# A helical minibinder against the arginine repressor

The starting design is a 65-residue minibinder with three helices, set against the arginine repressor from Bacteroidales. All structures and outcomes described here are model predictions, and none is an experimental measurement.

Target sequence: MRTKSSRLDSIKIIISTKEIGSQEELLRELEIEGYTLTQATLSRDLKQLKVAKAASPGGKYIYVLPNNTLYKRVAESRPKVEYPISNGFISLRISGNIAVIRTRPGYASSIAYDIDNGNIHEIIGTIAGDDTIMMVINEGVTRTDMVKALRKVIPNVHF

Starting binder: SREEAEARLENAAESVLRRQRQGGLSEEEVDAAMDELFAQARALGSEEALERLEDAFFKHLMQKN

Binder helix 2 presents a largely polar face. Its E27 and D31 form salt bridges with target R44, its D35 meets target T38, Q39 and A40 at the start of a helix, and its F38 and R42 reach target Q39. Binder helix 3 begins its contacts around target Q23, E24 and K53, then lays F57, F58, L61 and M62 along the target surface from A40 to V51.

Each mutant is made from the best design so far, the incumbent, and is compared with it.

## The contact faces of helices 2 and 3

The first mutant combines E27Q, D31Y and E54H. In the incumbent, E27 and D31 pair with target R44, while E54 hydrogen-bonds to target Q39 and the backbone of target Q23. The mutant scores far below the incumbent and cannot be placed reliably on the target. Removing these carboxylates plausibly weakens polar anchors on both helices, though no single replacement can be blamed.

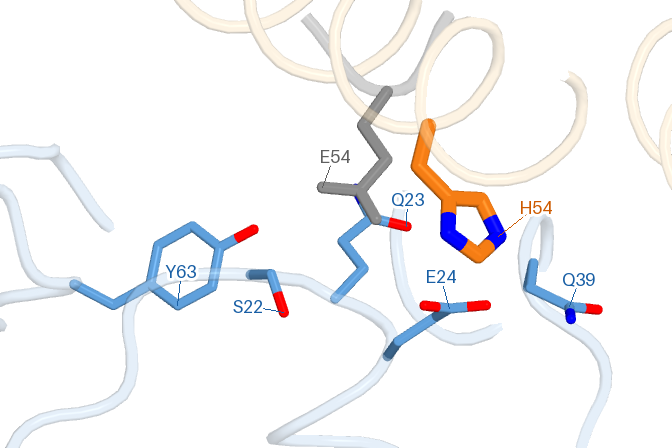
E54H near target Q23, Q39 and Y63, with the old side chain in gray, the new one in orange and target residues in blue. The close-ups each come from a single predicted structure, whose polar contacts are dashed; a bond that most other predictions lack is treated as absent in the text.

D31S alone replaces the aspartate that rests against target A40 and pairs with target R44. Predicted affinity decreases. The serine hydrogen-bonds to R44, and binder E27 adds a backbone hydrogen bond to it, but position 31 loses its salt bridge and packing. A small neutral hydroxyl appears to be a poor substitute for a carboxylate beside this arginine.

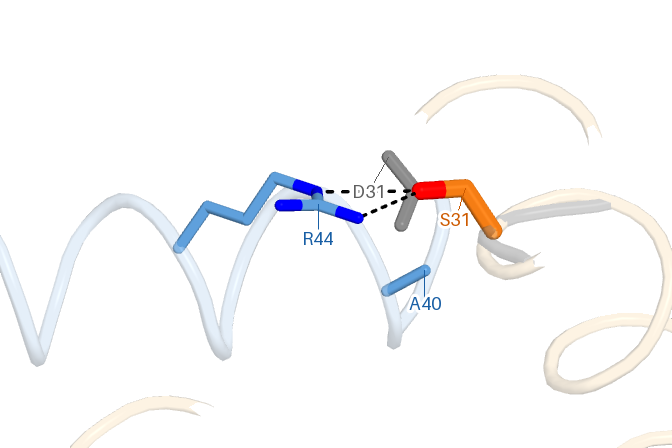
D31S beside target A40 and R44, with the old binder laid onto the new pose.

F38I and F58E replace two aromatic rings: F38 lies against target Q39, and F58 against target L46 and V51. This mutant ranks far worse, and its binding geometry is uncertain. A charge beside leucine and valine would shed water with little compensation, which is a likely cause, although the change at binder position 38 may also contribute.

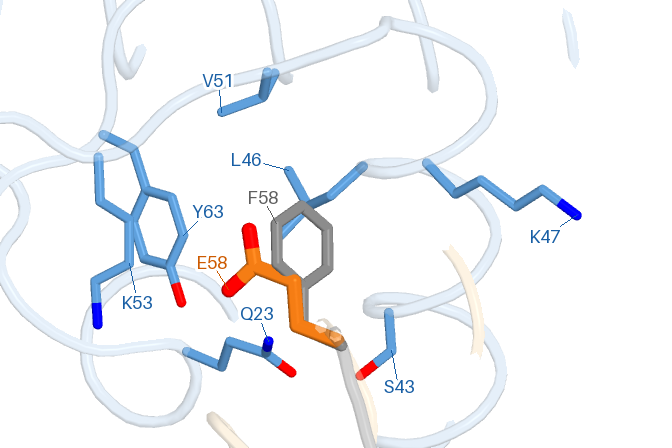
F58E near target L46, K47 and V51, with the mutant laid onto the earlier pose.

R42L exchanges the helix 2 arginine that hydrogen-bonds to target Q39 for a leucine. The replacement is expected to hurt. Leucine only grazes target E24, and its side chain cannot donate a hydrogen bond, so the lost link to Q39 is the simplest explanation.

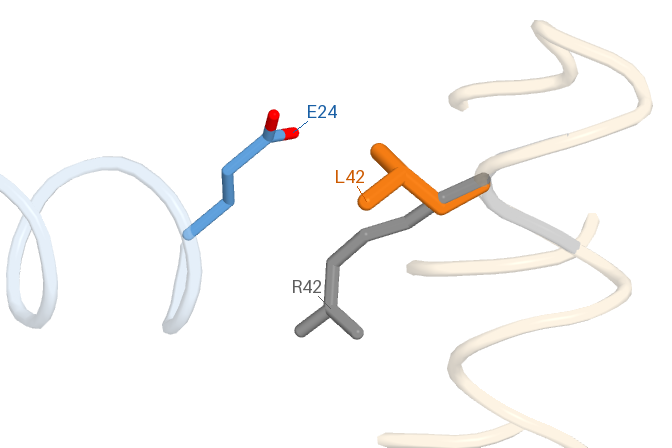
R42L near target E24, with the old binder laid onto the new pose.

## Helix 1 and the surroundings of target R44

R2K and Q20H both fall on helix 1, where R2 has no lasting contact with the target and Q20 just brushes target R44. Predicted affinity is essentially unchanged. Neither new residue engages the target, which suggests that these positions contribute little here. The replacements are not kept.

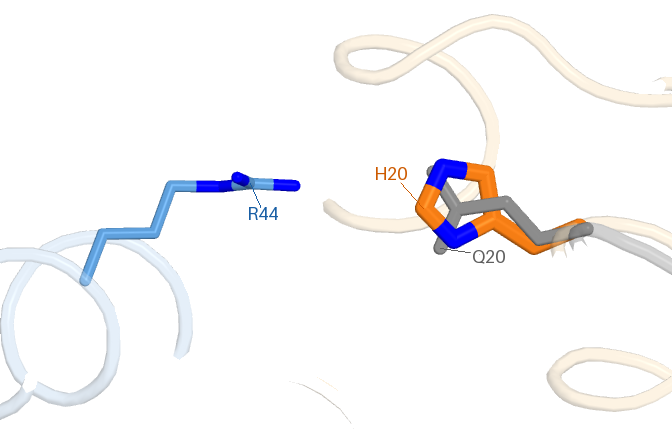
Q20H shown with target R44.

E27Q, D31H and F57L change the acidic partners of target R44 together with the ring that covers target A40 and S43. The result ranks far worse, with no dependable bound arrangement. Losing negative charge beside R44 is a likely factor, consistent with D31S. The effect of leucine at binder position 57 cannot be separated from it.

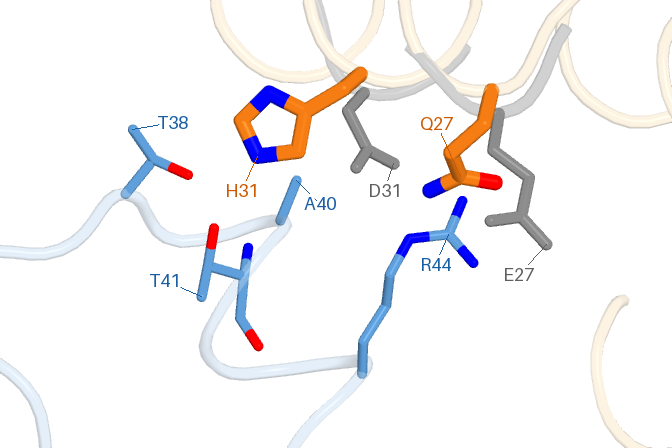
D31H and E27Q near target A40 and R44, with the mutant laid onto the earlier pose.

The next mutant carries E27D, L50F and K64L. Beforehand, E27 pairs with target R44, L50 leans on target E24, and K64 skims target K47. It scores below the incumbent. Aspartate preserves the salt bridge, but the new phenylalanine sits against target Q39, and binder R42 loses its hydrogen bond there. The ring may be disturbing that bond, though this mutant does not isolate it.

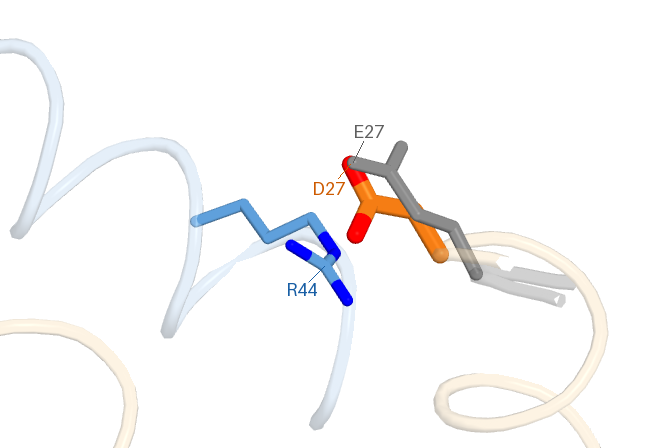
E27D beside target R44.

## Along helix 3

E51V, F57Q and F58Y alter one residue without a stable target contact, E51, and the rings that meet target A40 and S43 (F57) and target L46 and V51 (F58). Predicted affinity decreases sharply, and the model finds no convincing placement. Adding an amide and a hydroxyl to this hydrophobic face probably makes it harder to bury, but their separate effects are unknown.

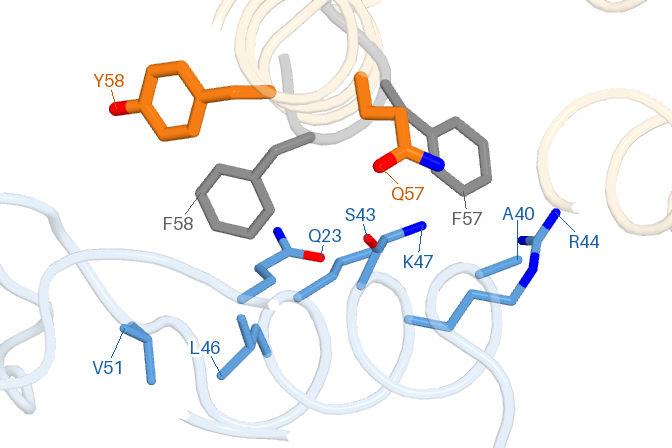
F58Y and F57Q near target A40, S43, L46 and V51, with the mutant laid onto the earlier pose.

E51S and R52Y replace neighbouring charged residues, neither in steady contact with the target. The pair scores above the incumbent. The new side chains make no steady contact either, but binder E54 now lies against target S22 and hydrogen-bonds to target Y63 instead of Q39, while binder L50 leaves target E24. A small adjustment in how helix 3 sits may be responsible, and neither replacement can take sole credit. Both carry forward in the new incumbent.

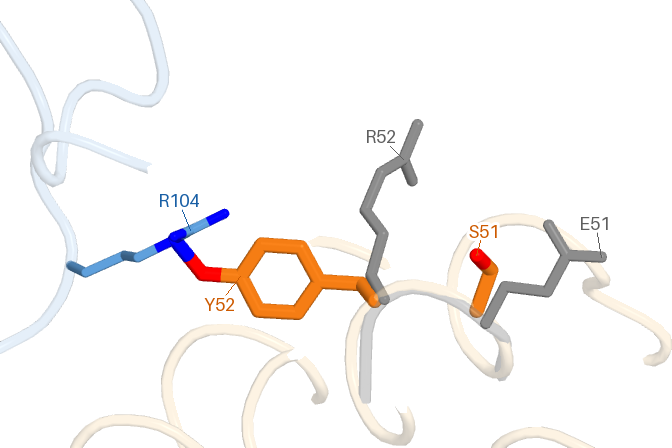
R52Y and E51S with target R104, with the old binder laid onto the new pose.

E48L replaces another helix 3 glutamate that has no regular partner on the target. The mutant ranks about level with the incumbent. The binder shifts position, yet the leucine finds nothing to hold consistently, which may explain the lack of effect. E48 stays.

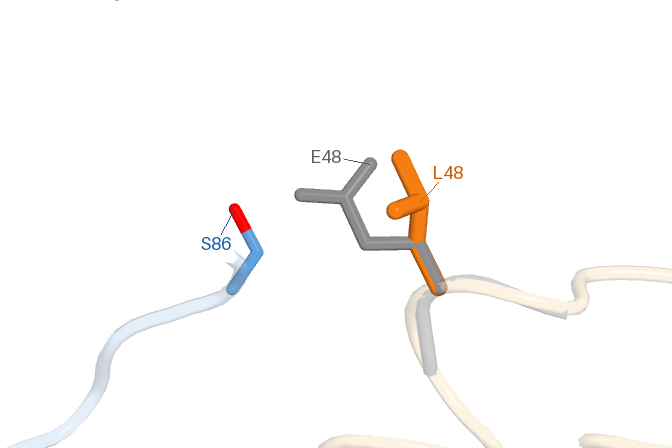
E48L near target S86, with the old binder laid onto the new pose.

## Helix 2 against target T38 to R44

E27Y, D35Q and R42N span the polar face. E27 pairs with target R44 and R42 bonds to target Q39, while D35 hydrogen-bonds to target T38 and the backbone of Q39 and A40. Together the replacements are expected to hurt badly, and no reliable complex emerges. Backbone NH groups are exposed at the start of a helix, and aspartate is well suited to capping them. The longer glutamine may fit poorly, but the other replacements also remove polar partners.

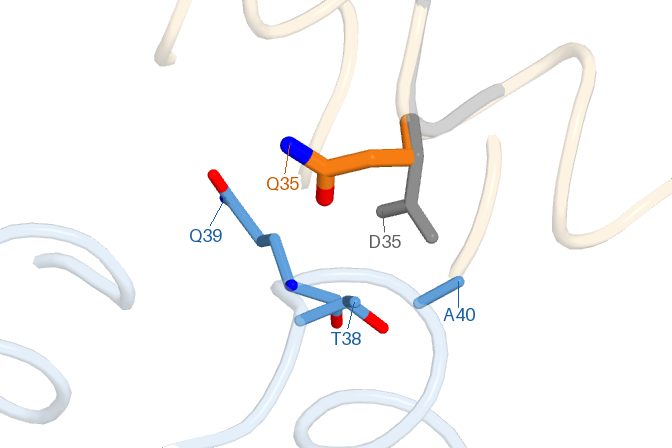
D35Q at target T38, Q39 and A40, with the mutant laid onto the earlier pose.

D31Q and D35I replace the aspartates flanking target A40, one paired with target R44 and the other capping the target helix. This mutant falls far below the incumbent, its position on the target unresolved. Glutamine cannot form a salt bridge and an isoleucine side chain cannot accept hydrogen bonds, so both anchors are probably compromised.

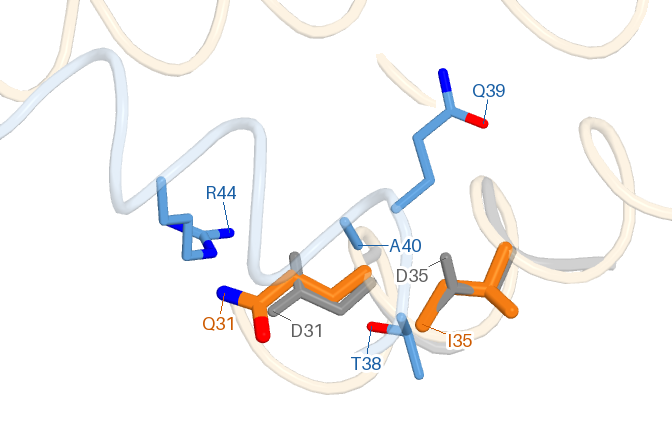
D35I and D31Q near target T38, Q39, A40 and R44, with the mutant laid onto the earlier pose.

R21K, at a helix 1 position without a steady contact, accompanies R42L, which again removes the arginine bonded to target Q39. The combination ranks worse. Leucine makes only glancing contact with target E24, and binder F58 loses its packing against target V51. Since R42L also ranks worse alone, it is the likelier cause.

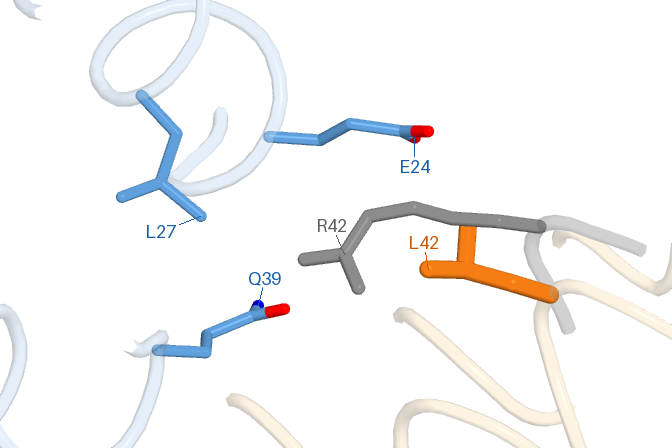
R42L among target E24, L27 and Q39.

E10M, E27D and K64Q come next. E10 has no persistent contact, E27 pairs with target R44, and K64 lightly touches target K47. Predicted affinity increases, and this mutant becomes the incumbent. D27 keeps the salt bridge, Q64 brushes target R44 and K47, and M10 has no steady partner, so the contacts do not explain the gain. E27D has now appeared in mutants ranking both better and worse, a reason not to credit it alone.

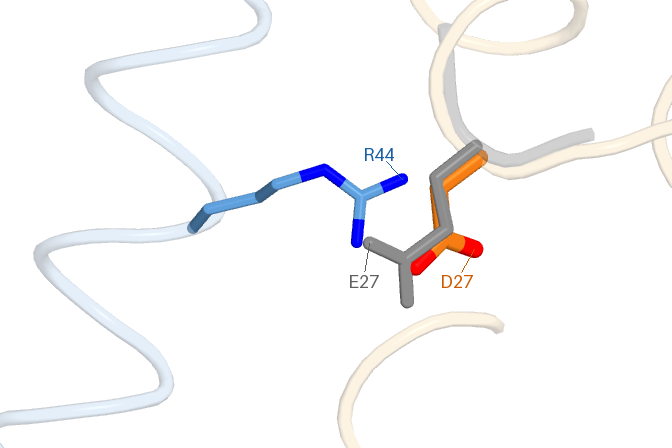
E27D next to target R44.

## The surface around target L46

F58L substitutes a smaller aliphatic side chain for the ring lying on target L46 and V51. The mutant ranks better. Leucine settles against target L46 and K47, and binder M62 reaches target K50. Binder E54 gains hydrogen bonds to target Q39 and the backbone of target E24, giving up its bond to target Y63 and a salt bridge with target K53. Binder L61 also loses its backbone hydrogen bond to target K47.

A reasonable inference is that leucine keeps the site hydrophobic while letting helix 3 seat more comfortably. Here the gain belongs to a single replacement, and F58L is carried forward.

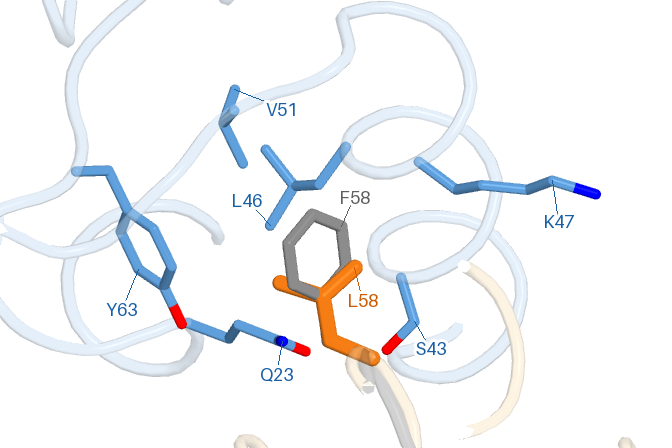
F58L among target L46, K47 and V51, with the old binder laid onto the new pose.

## The helix cap and the periphery

D35N and E47K change the aspartate bonded to target T38, Q39 and A40 and a helix 3 glutamate with no stable contact. The mutant scores about the same as the incumbent and is not adopted. Asparagine retains the hydrogen bonds to target T38 and the A40 backbone, but not the bond to the Q39 backbone or the packing on A40. The binder's new lysine finds no steady partner. Enough of the cap seems to survive.

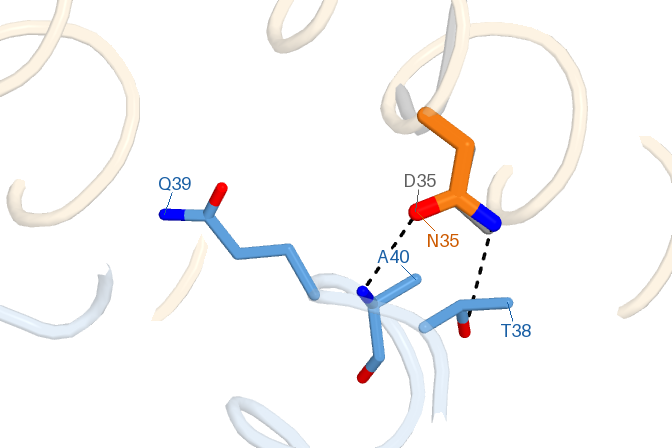
D35N beside target T38, Q39 and A40.

D35N by itself changes only that capping aspartate. Predicted affinity holds about steady, and D35 is retained. Asparagine makes the same contacts as in the paired mutant, so E47K is unlikely to have been masking a penalty. Short length and hydrogen bonding may matter more than charge here, which also fits the combinations containing glutamine or isoleucine.

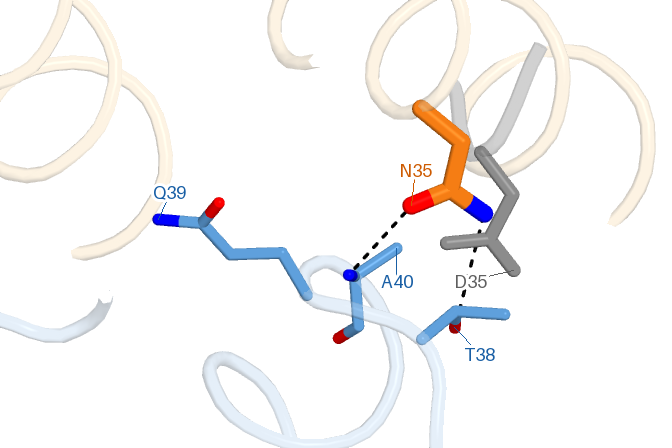
D35N shown with target T38, Q39 and A40.

S15E puts a negative charge on helix 1, where the serine has no consistent target contact. It is expected neither to help nor to hurt. The binder shifts and its R42 comes to lie against target E24, but the new glutamate remains unengaged, a plausible reason for the neutral result. The incumbent stands.

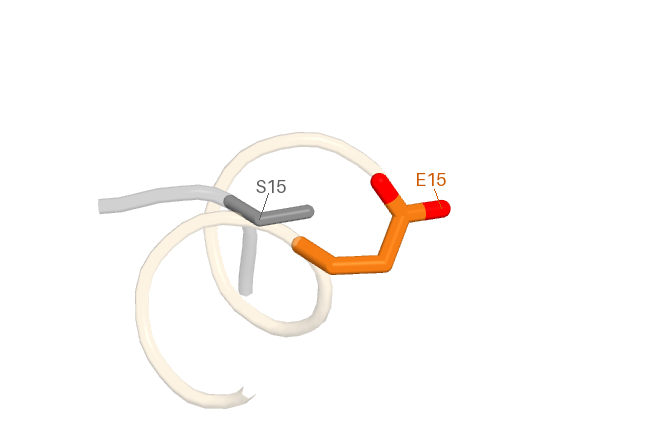
S15E, with no target residue near enough to be drawn.

## The whole interface

The best design carries E10M, E27D, E51S, R52Y, F58L and K64Q. It ranks far better than the start, and its interface is predicted with confidence.

Final binder: SREEAEARLMNAAESVLRRQRQGGLSDEEVDAAMDELFAQARALGSEEALSYLEDAFLKHLMQQN

In this complex the binder also reaches another part of the target. Binder A7 and M10 rest on target Y107, binder Y52 lies along target I85, S86 and N87, binder D55 touches target Y83, and binder E6 and E48 form salt bridges with target R104. The importance of these contacts is uncertain: M10 and Y52 have no steady contacts when first introduced, and E48L is neutral in an earlier incumbent.

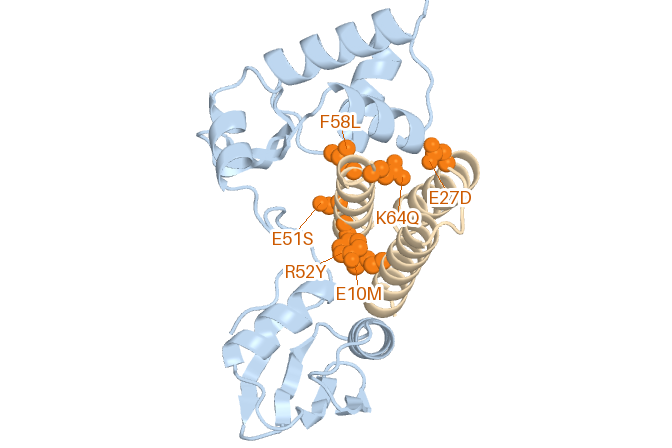
The final complex, with the target in pale blue, the binder in pale orange and side chains that differ from the start as orange spheres.

On binder helix 2, the predictions favor acidic side chains at positions 27 and 31 facing target R44, with the clearest evidence for D31. They favor a short hydrogen-bond acceptor, aspartate or asparagine, at position 35 to cap the target helix, and arginine at position 42 to reach target Q39. Binder F38 also rests on Q39, though it is never changed alone.

On helix 3, the favored design keeps E54 for hydrogen bonds around target Q23 and Q39, and D55 for a salt bridge with target K53. Its F57, L58, L61 and M62 form a hydrophobic face, with leucine preferred to phenylalanine at 58. The predictions argue against removing the charge at 31 or placing leucine at 42. With less certainty, because those replacements come in groups, they also argue against a longer or nonpolar residue at 35 and against polar or charged groups at 57 and 58.